The binder covers a patch of a META domain-containing protein from Aliiroseovarius sp., where strands bearing acidic and nonpolar side chains lie beside an aromatic loop. It is a 94-residue minibinder that presents two helices to this surface. The structures are models, so read every effect on binding as computed, not measured.

Target: MKYSNNIVAVFFLPLALAACTPDESLTAFVPPGSTWTLIEMNGEPVRFDTTLTFPEPGRIEGQAVCNRYSAAQTAPYPWFDAEDFVATKMACDGLADEQAYFDTLASIAFSEVSGPSLALSGESGEELIFALQ

Starting binder: NVYSKIRRLERKMLRAIAEILYKKGAESESEQVIRAQKIFRESDDGLEALDIIKEEYKEEFGDEFEEEMKDEEKEFKKEYKEEKKELEEELKEQ

This is the structural model for those sequences.
Amino acid sequence: MKYSNNIVAVFFLPLALAACTPDESLTAFVPPGSTWTLIEMNGEPVRFDTTLTFPEPGRIEGQAVCNRYSAAQTAPYPWFDAEDFVATKMACDGLADEQAYFDTLASIAFSEVSGPSLALSGESGEELIFALQ
Amino acid sequence: NVYSKIRRLERKMLRAIAEILYKKGAESESEQVIRAQKIFRESDDGLEALDIIKEEYKEEFGDEFEEEMKDEEKEFKKEYKEEKKELEEELKEQ
Repeated sequence: MKYSNNIVAVFFLPLALAACTPDESLTAFVPPGSTWTLIEMNGEPVRFDTTLTFPEPGRIEGQAVCNRYSAAQTAPYPWFDAEDFVATKMACDGLADEQAYFDTLASIAFSEVSGPSLALSGESGEELIFALQ
Repeated sequence: NVYSKIRRLERKMLRAIAEILYKKGAESESEQVIRAQKIFRESDDGLEALDIIKEEYKEEFGDEFEEEMKDEEKEFKKEYKEEKKELEEELKEQ
């Protein structure tokens, strides 16, 4: 006769869940809510405090020497491109180190996450190495 | 130090790999770059790591990947051998 359970199990595997594009930016590849501390800039250990965070898809933020900053970062991993950069405008000792960090960050084009280590690099040899806090 | 220079060379090679994958329209570029990163990290020798990566990508993409990477691979091998030799000499003295 037949089987009465032609329930179509068929169905519940819906690709329909397949909804949307996931976040492909670097934010998706770091631990949620993580804070990263700068430990090396352009081959030299840093002696100033700077952080990088990933508060939401396509976005970076942090605290540099004098100022807080944020930027859009929508390039898909492993690419990196900080755009629409904004920072507060406070002056303090170490503002030159902060400017060097911002200039280096603006040159970054590639990222690598490896466990507790995050490396950002540019085409001309620019480099920022972070450690997970 | 020499470990840092070796890591920079590996990152430069990873970037070249990522650029080729992007040009080929690879659907899983992020996953393939992550795989390549893991192979470099887990290998004792970056030259062997690169050979493994090339073999995996030949299976998936055919011979064209290796041809596109040829110049960057040549530069990587030259610089890597030089830095690896320097590292080995430093380790013998420490």

Each variant carries mutations in the binder and is compared with the parent, the best design so far.

Problem: What does R15F/Q37R do, with one mutation in each helix?

Solution: It ranks far worse, and no reliable pose emerges. The parent's R15 forms a salt bridge with target E123, and its Q37 hydrogen-bonds to target Y77. Either replacement could be responsible.

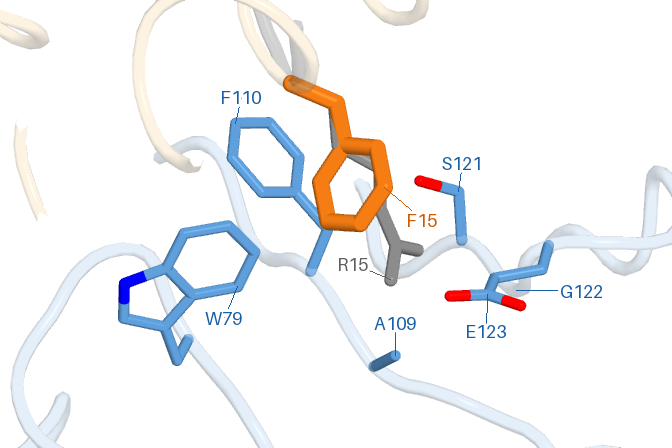
R15F overlaid on the parent's pose near target W79, F110 and E123, with the old side chain gray, the new one orange and target residues blue. Dashes in these pictures mark polar contacts in a single prediction; the discussion ignores those that don't recur across predictions.

Problem: How does E29I/R41D, in helix 2, compare?

Solution: Predicted binding is about the same. I29 gives up a hydrogen bond to target W79 and only grazes target P78. D41 gains one to target S114, perhaps compensating.

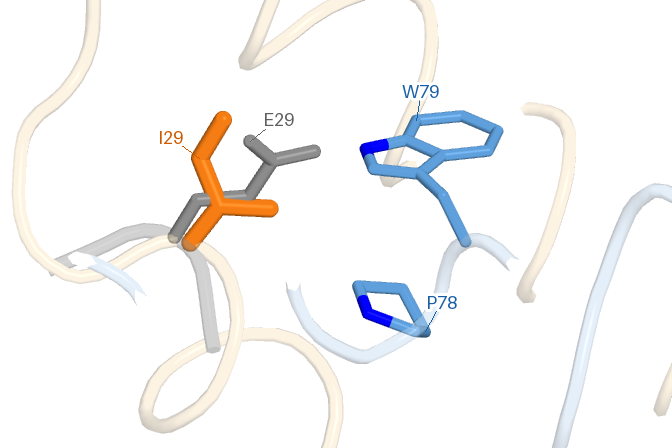
E29I beside target P78 and W79.

Problem: What happens when two arginines become neutral in R15M/R41Q?

Solution: The ranking hardly moves. M15 loses the salt bridge but lies along target F110, S121, G122 and E123, while Q41 hydrogen-bonds to target E112. A long, flexible side chain may serve at 15 even without charge.

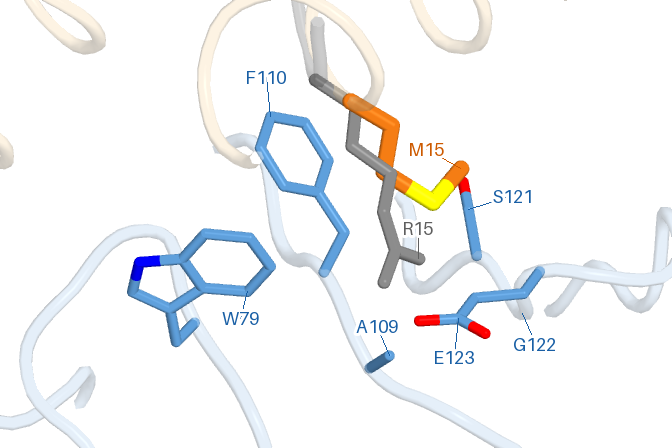
R15M near target F110, S121, G122 and E123.

Problem: How does the conservative pair R7K/V33L fare?

Solution: The calculation strongly disfavors it. Neither residue at 7 holds a steady contact. L33 reaches beyond target P78 to W79 and F110, but binder R15 and E19 lose touch with that tryptophan. The larger leucine may crowd its neighbors.

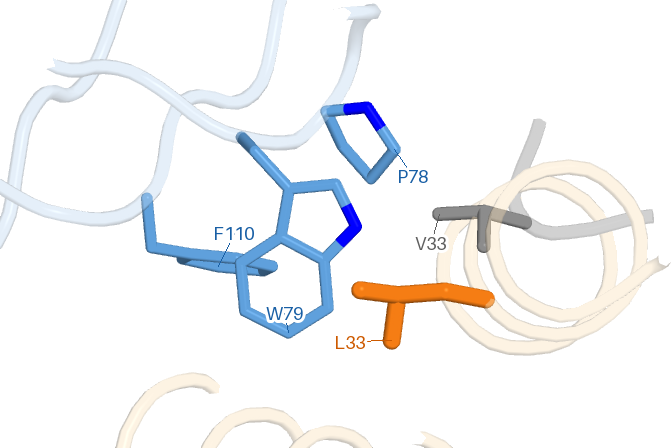
V33L beside target P78, W79 and F110.

Problem: What follows from removing two negative charges with E19Q/E29L?

Solution: The modelled interaction is essentially unchanged. Q19 removes a like charge near target E123, and L29 rests against target P78 and W79. Binder R15 loses its salt bridge, however, so gains and losses may cancel.

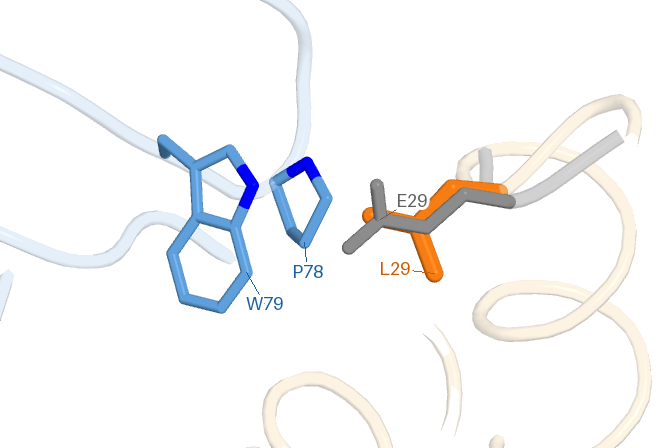
E29L beside target P78 and W79.

Problem: What is the effect of R11K/Q37P?

Solution: This variant ranks much worse and has no dependable pose. In the parent, R11 lies against target E112 and A119 and pairs with E127. Lysine might not reproduce that fit, and proline could distort helix 2.

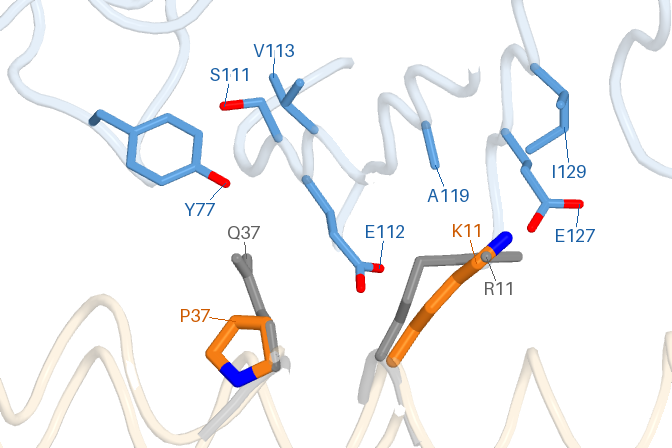
R11K/Q37P overlaid on the parent's pose near target Y77, E112, A119 and E127.

Problem: Where does R15V/R41W rank?

Solution: It is predicted to bind far more weakly. Short, branched V15 keeps target F110 but no longer reaches W79 or E123, while W41 leans on target S114. Lost reach at 15 is plausible, though the tryptophan may contribute.

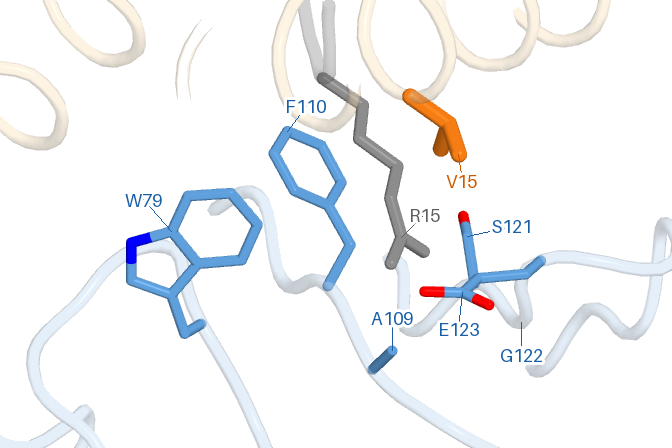
R15V near target W79, F110 and E123.

Problem: How does helix 1 respond to R8Y/R15E?

Solution: The modelled interaction gets much weaker. Y8 loses arginine's salt bridges to target E40 and E127, and E15 retains only target F110. Replacing two positive charges with a ring and an acid probably suits this acidic surface poorly.

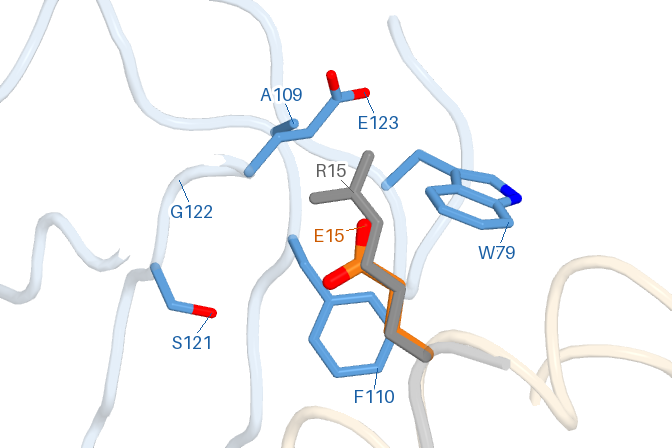
R15E near target F110 and E123.

Problem: What about R8E/R41Q?

Solution: It ranks worse. E8 puts a negative charge near target E127, where arginine offered attraction, while Q41 hydrogen-bonds to target S114. Since R41Q appeared earlier in a neutral pair, the charge reversal is the likelier cause.

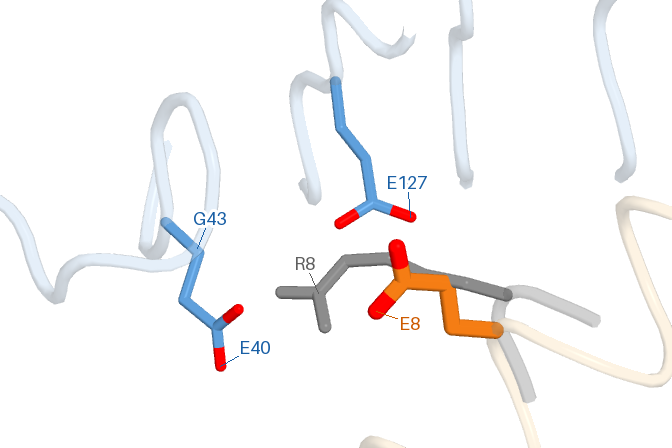
R8E near target E40 and E127.

Problem: What do the two rings of R11H/E19F bring to helix 1?

Solution: The variant is predicted to bind better and becomes the parent. H11 trades the salt bridge with target E127 for hydrogen bonds to E112 and S121, and sits against F110 and A119. F19 removes an acid near target E123 and contacts W79, A109 and E123.

The pose shifts, bringing binder V2 to target S117 and binder Y3 to target A119 and E127, while binder R15 leaves target W79 and E123. Neither mutation can take sole credit.

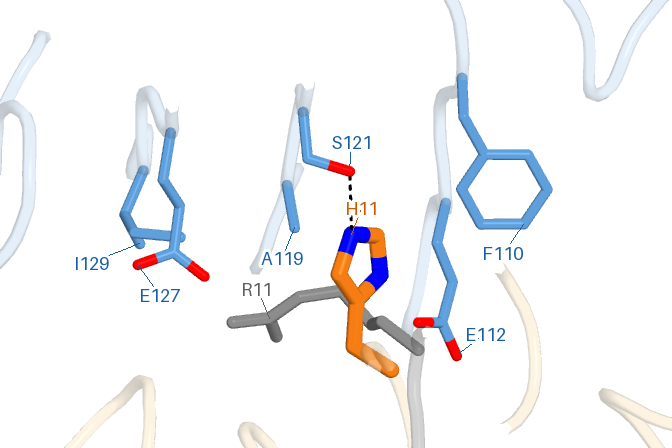
R11H among target F110, E112, A119 and S121.

Problem: How does H11Q/L14H compare with this new parent?

Solution: Much weaker binding is predicted. Q11 touches only target E112, losing histidine's hydrogen bonds. H14 exchanges leucine's contact with target F110 for a hydrogen bond to E112. The pose moves and binder V2 and Y3 lose contacts, suggesting that the previous pair helped seat the helix.

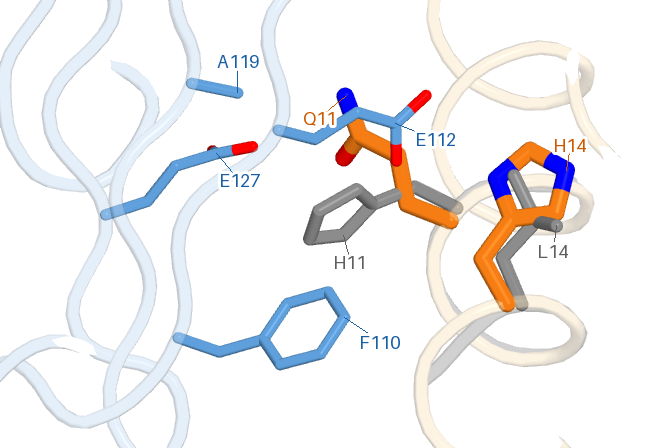
H11Q/L14H near target F110, E112 and A119, with the parent overlaid on the variant's pose.

Problem: What comes of the nonpolar swaps V2M/I34L?

Solution: The calculation disfavors them. M2, in the N-terminal loop, loses target P116 and merely brushes S117. L34 keeps target Y77 but loses target F29. Shape seems to matter even among hydrophobic side chains.

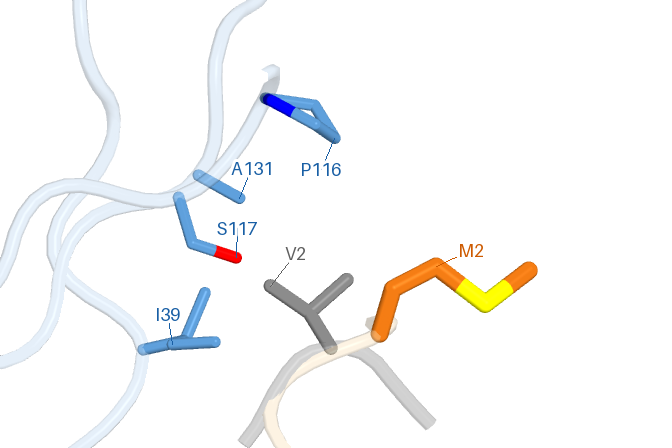
V2M near target P116 and S117.

Problem: How does helix 2 take V33M/R41W?

Solution: It ranks far worse, with no trustworthy pose. The parent's V33 fits against target P78 and F110, while its R41 skims target V113 and S114. Both enlarging 33 and placing tryptophan at 41 have appeared in poorly ranked pairs, so the cause stays open.

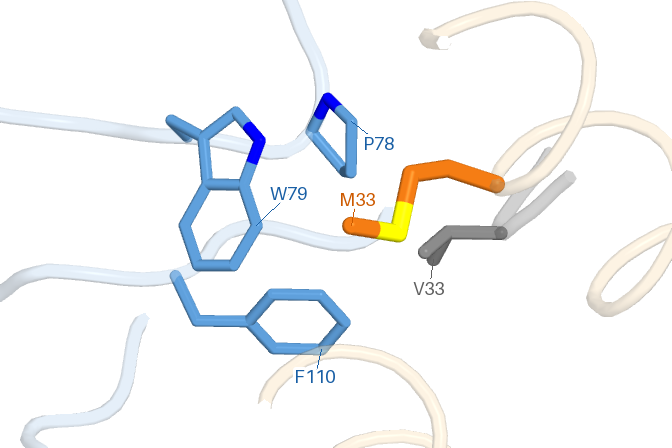
V33M overlaid on the parent's pose near target P78, W79 and F110.

Problem: What is the result of H11I/E29W?

Solution: The variant is heavily disfavored, and its placement is uncertain. Isoleucine cannot make histidine's hydrogen bonds to target E112 and S121. Tryptophan also adds bulk where glutamate only grazed target W79, and either change could matter.

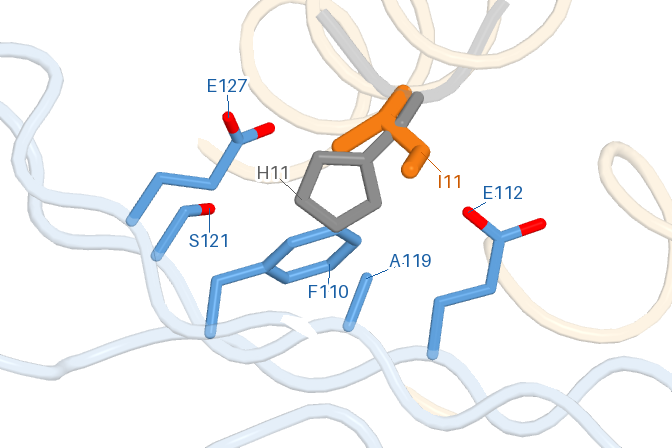
H11I overlaid on the parent's pose near target F110, E112 and S121.

Problem: How does R7H/A18S, in helix 1, perform?

Solution: It is predicted to bind much worse. In this parent, R7 forms a salt bridge with target E112, which H7 only brushes. S18 keeps alanine's contacts with target W79 and F110, but its hydroxyl may be costly between aromatic rings.

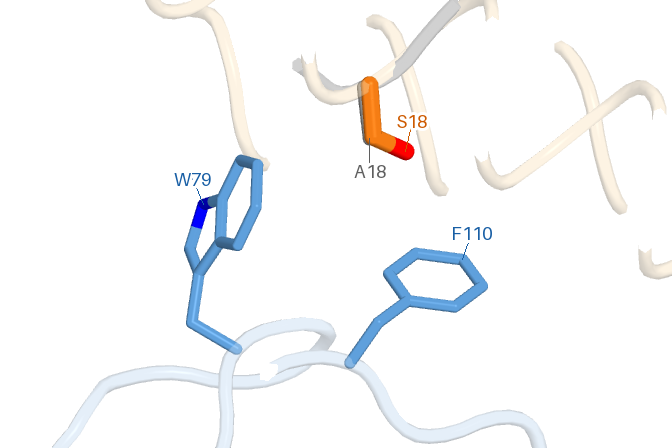
A18S beside target W79 and F110.

Problem: What changes with V2I/R41A?

Solution: The calculation shows no clear preference. I2 keeps target P116 and exchanges S117 for I39 and A131. A41 makes no lasting contact, suggesting that arginine's light touch adds little in this parent.

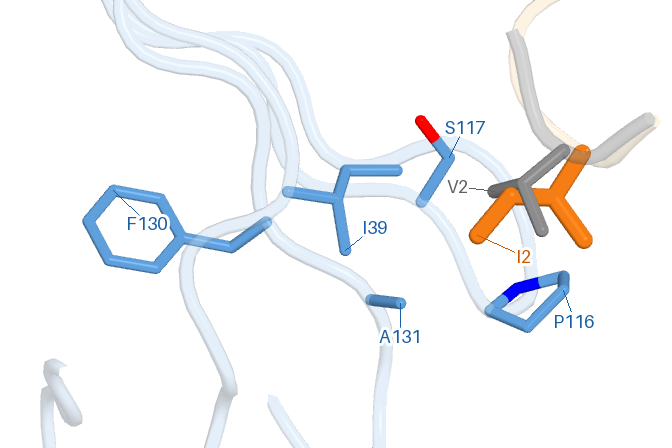
V2I near target I39, P116 and A131.

Problem: How does Y22Q/E29I, with one mutation in each helix, fare?

Solution: It is predicted to bind more tightly and becomes the parent. Q22 preserves tyrosine's contact with target W79. I29 settles against target P78 and W79, a nonpolar surface that glutamate hardly engaged, although binder R7 loses its salt bridge. E29I was earlier part of a neutral pair, so the gain may depend on Q22 or the shifted pose.

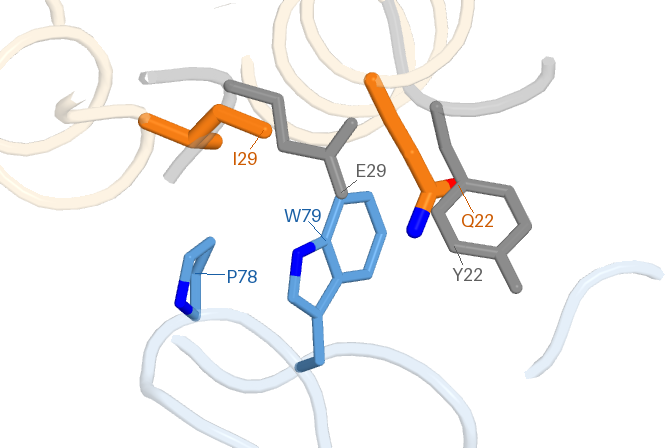
Y22Q/E29I beside target P78 and W79.

The best design overall carries R11H/E19F/Y22Q/E29I. It ranks far better than the start, and its interface is predicted with confidence.

Final binder: NVYSKIRRLEHKMLRAIAFILQKKGAESISEQVIRAQKIFRESDDGLEALDIIKEEYKEEFGDEFEEEMKDEEKEFKKEYKEEKKELEEELKEQ

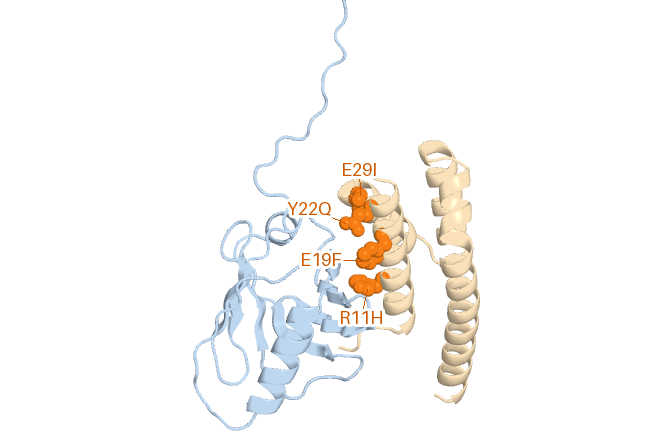
The final complex, with the target pale blue, the binder pale orange and side chains that differ from the start as orange spheres.

Along the target's strands, the predictions favor arginine at binder position 8 to pair with target E40 and E127, and histidine at 11 to hydrogen-bond with target E112 and S121. Target F110 is covered by leucine at 14 and a long side chain at 15. Binder Q37 also hydrogen-bonds to target E112, and binder Y3 lies against target A119 and I129.

Around target Y77, P78 and W79, the predictions favor mostly nonpolar, closely fitted side chains: binder A18, F19, I29, V33 and I34, with Q22 alongside. Position 41 tolerates several replacements, though arginine forms a salt bridge with target E112 in the final model.

Disfavored variants suggest avoiding acids at 8 and 15, valine at 15, polar residues at 14 and 18, extra bulk at 33, proline or arginine at 37, and tryptophan at 41. Because the mutations come in pairs, each of these preferences remains an inference.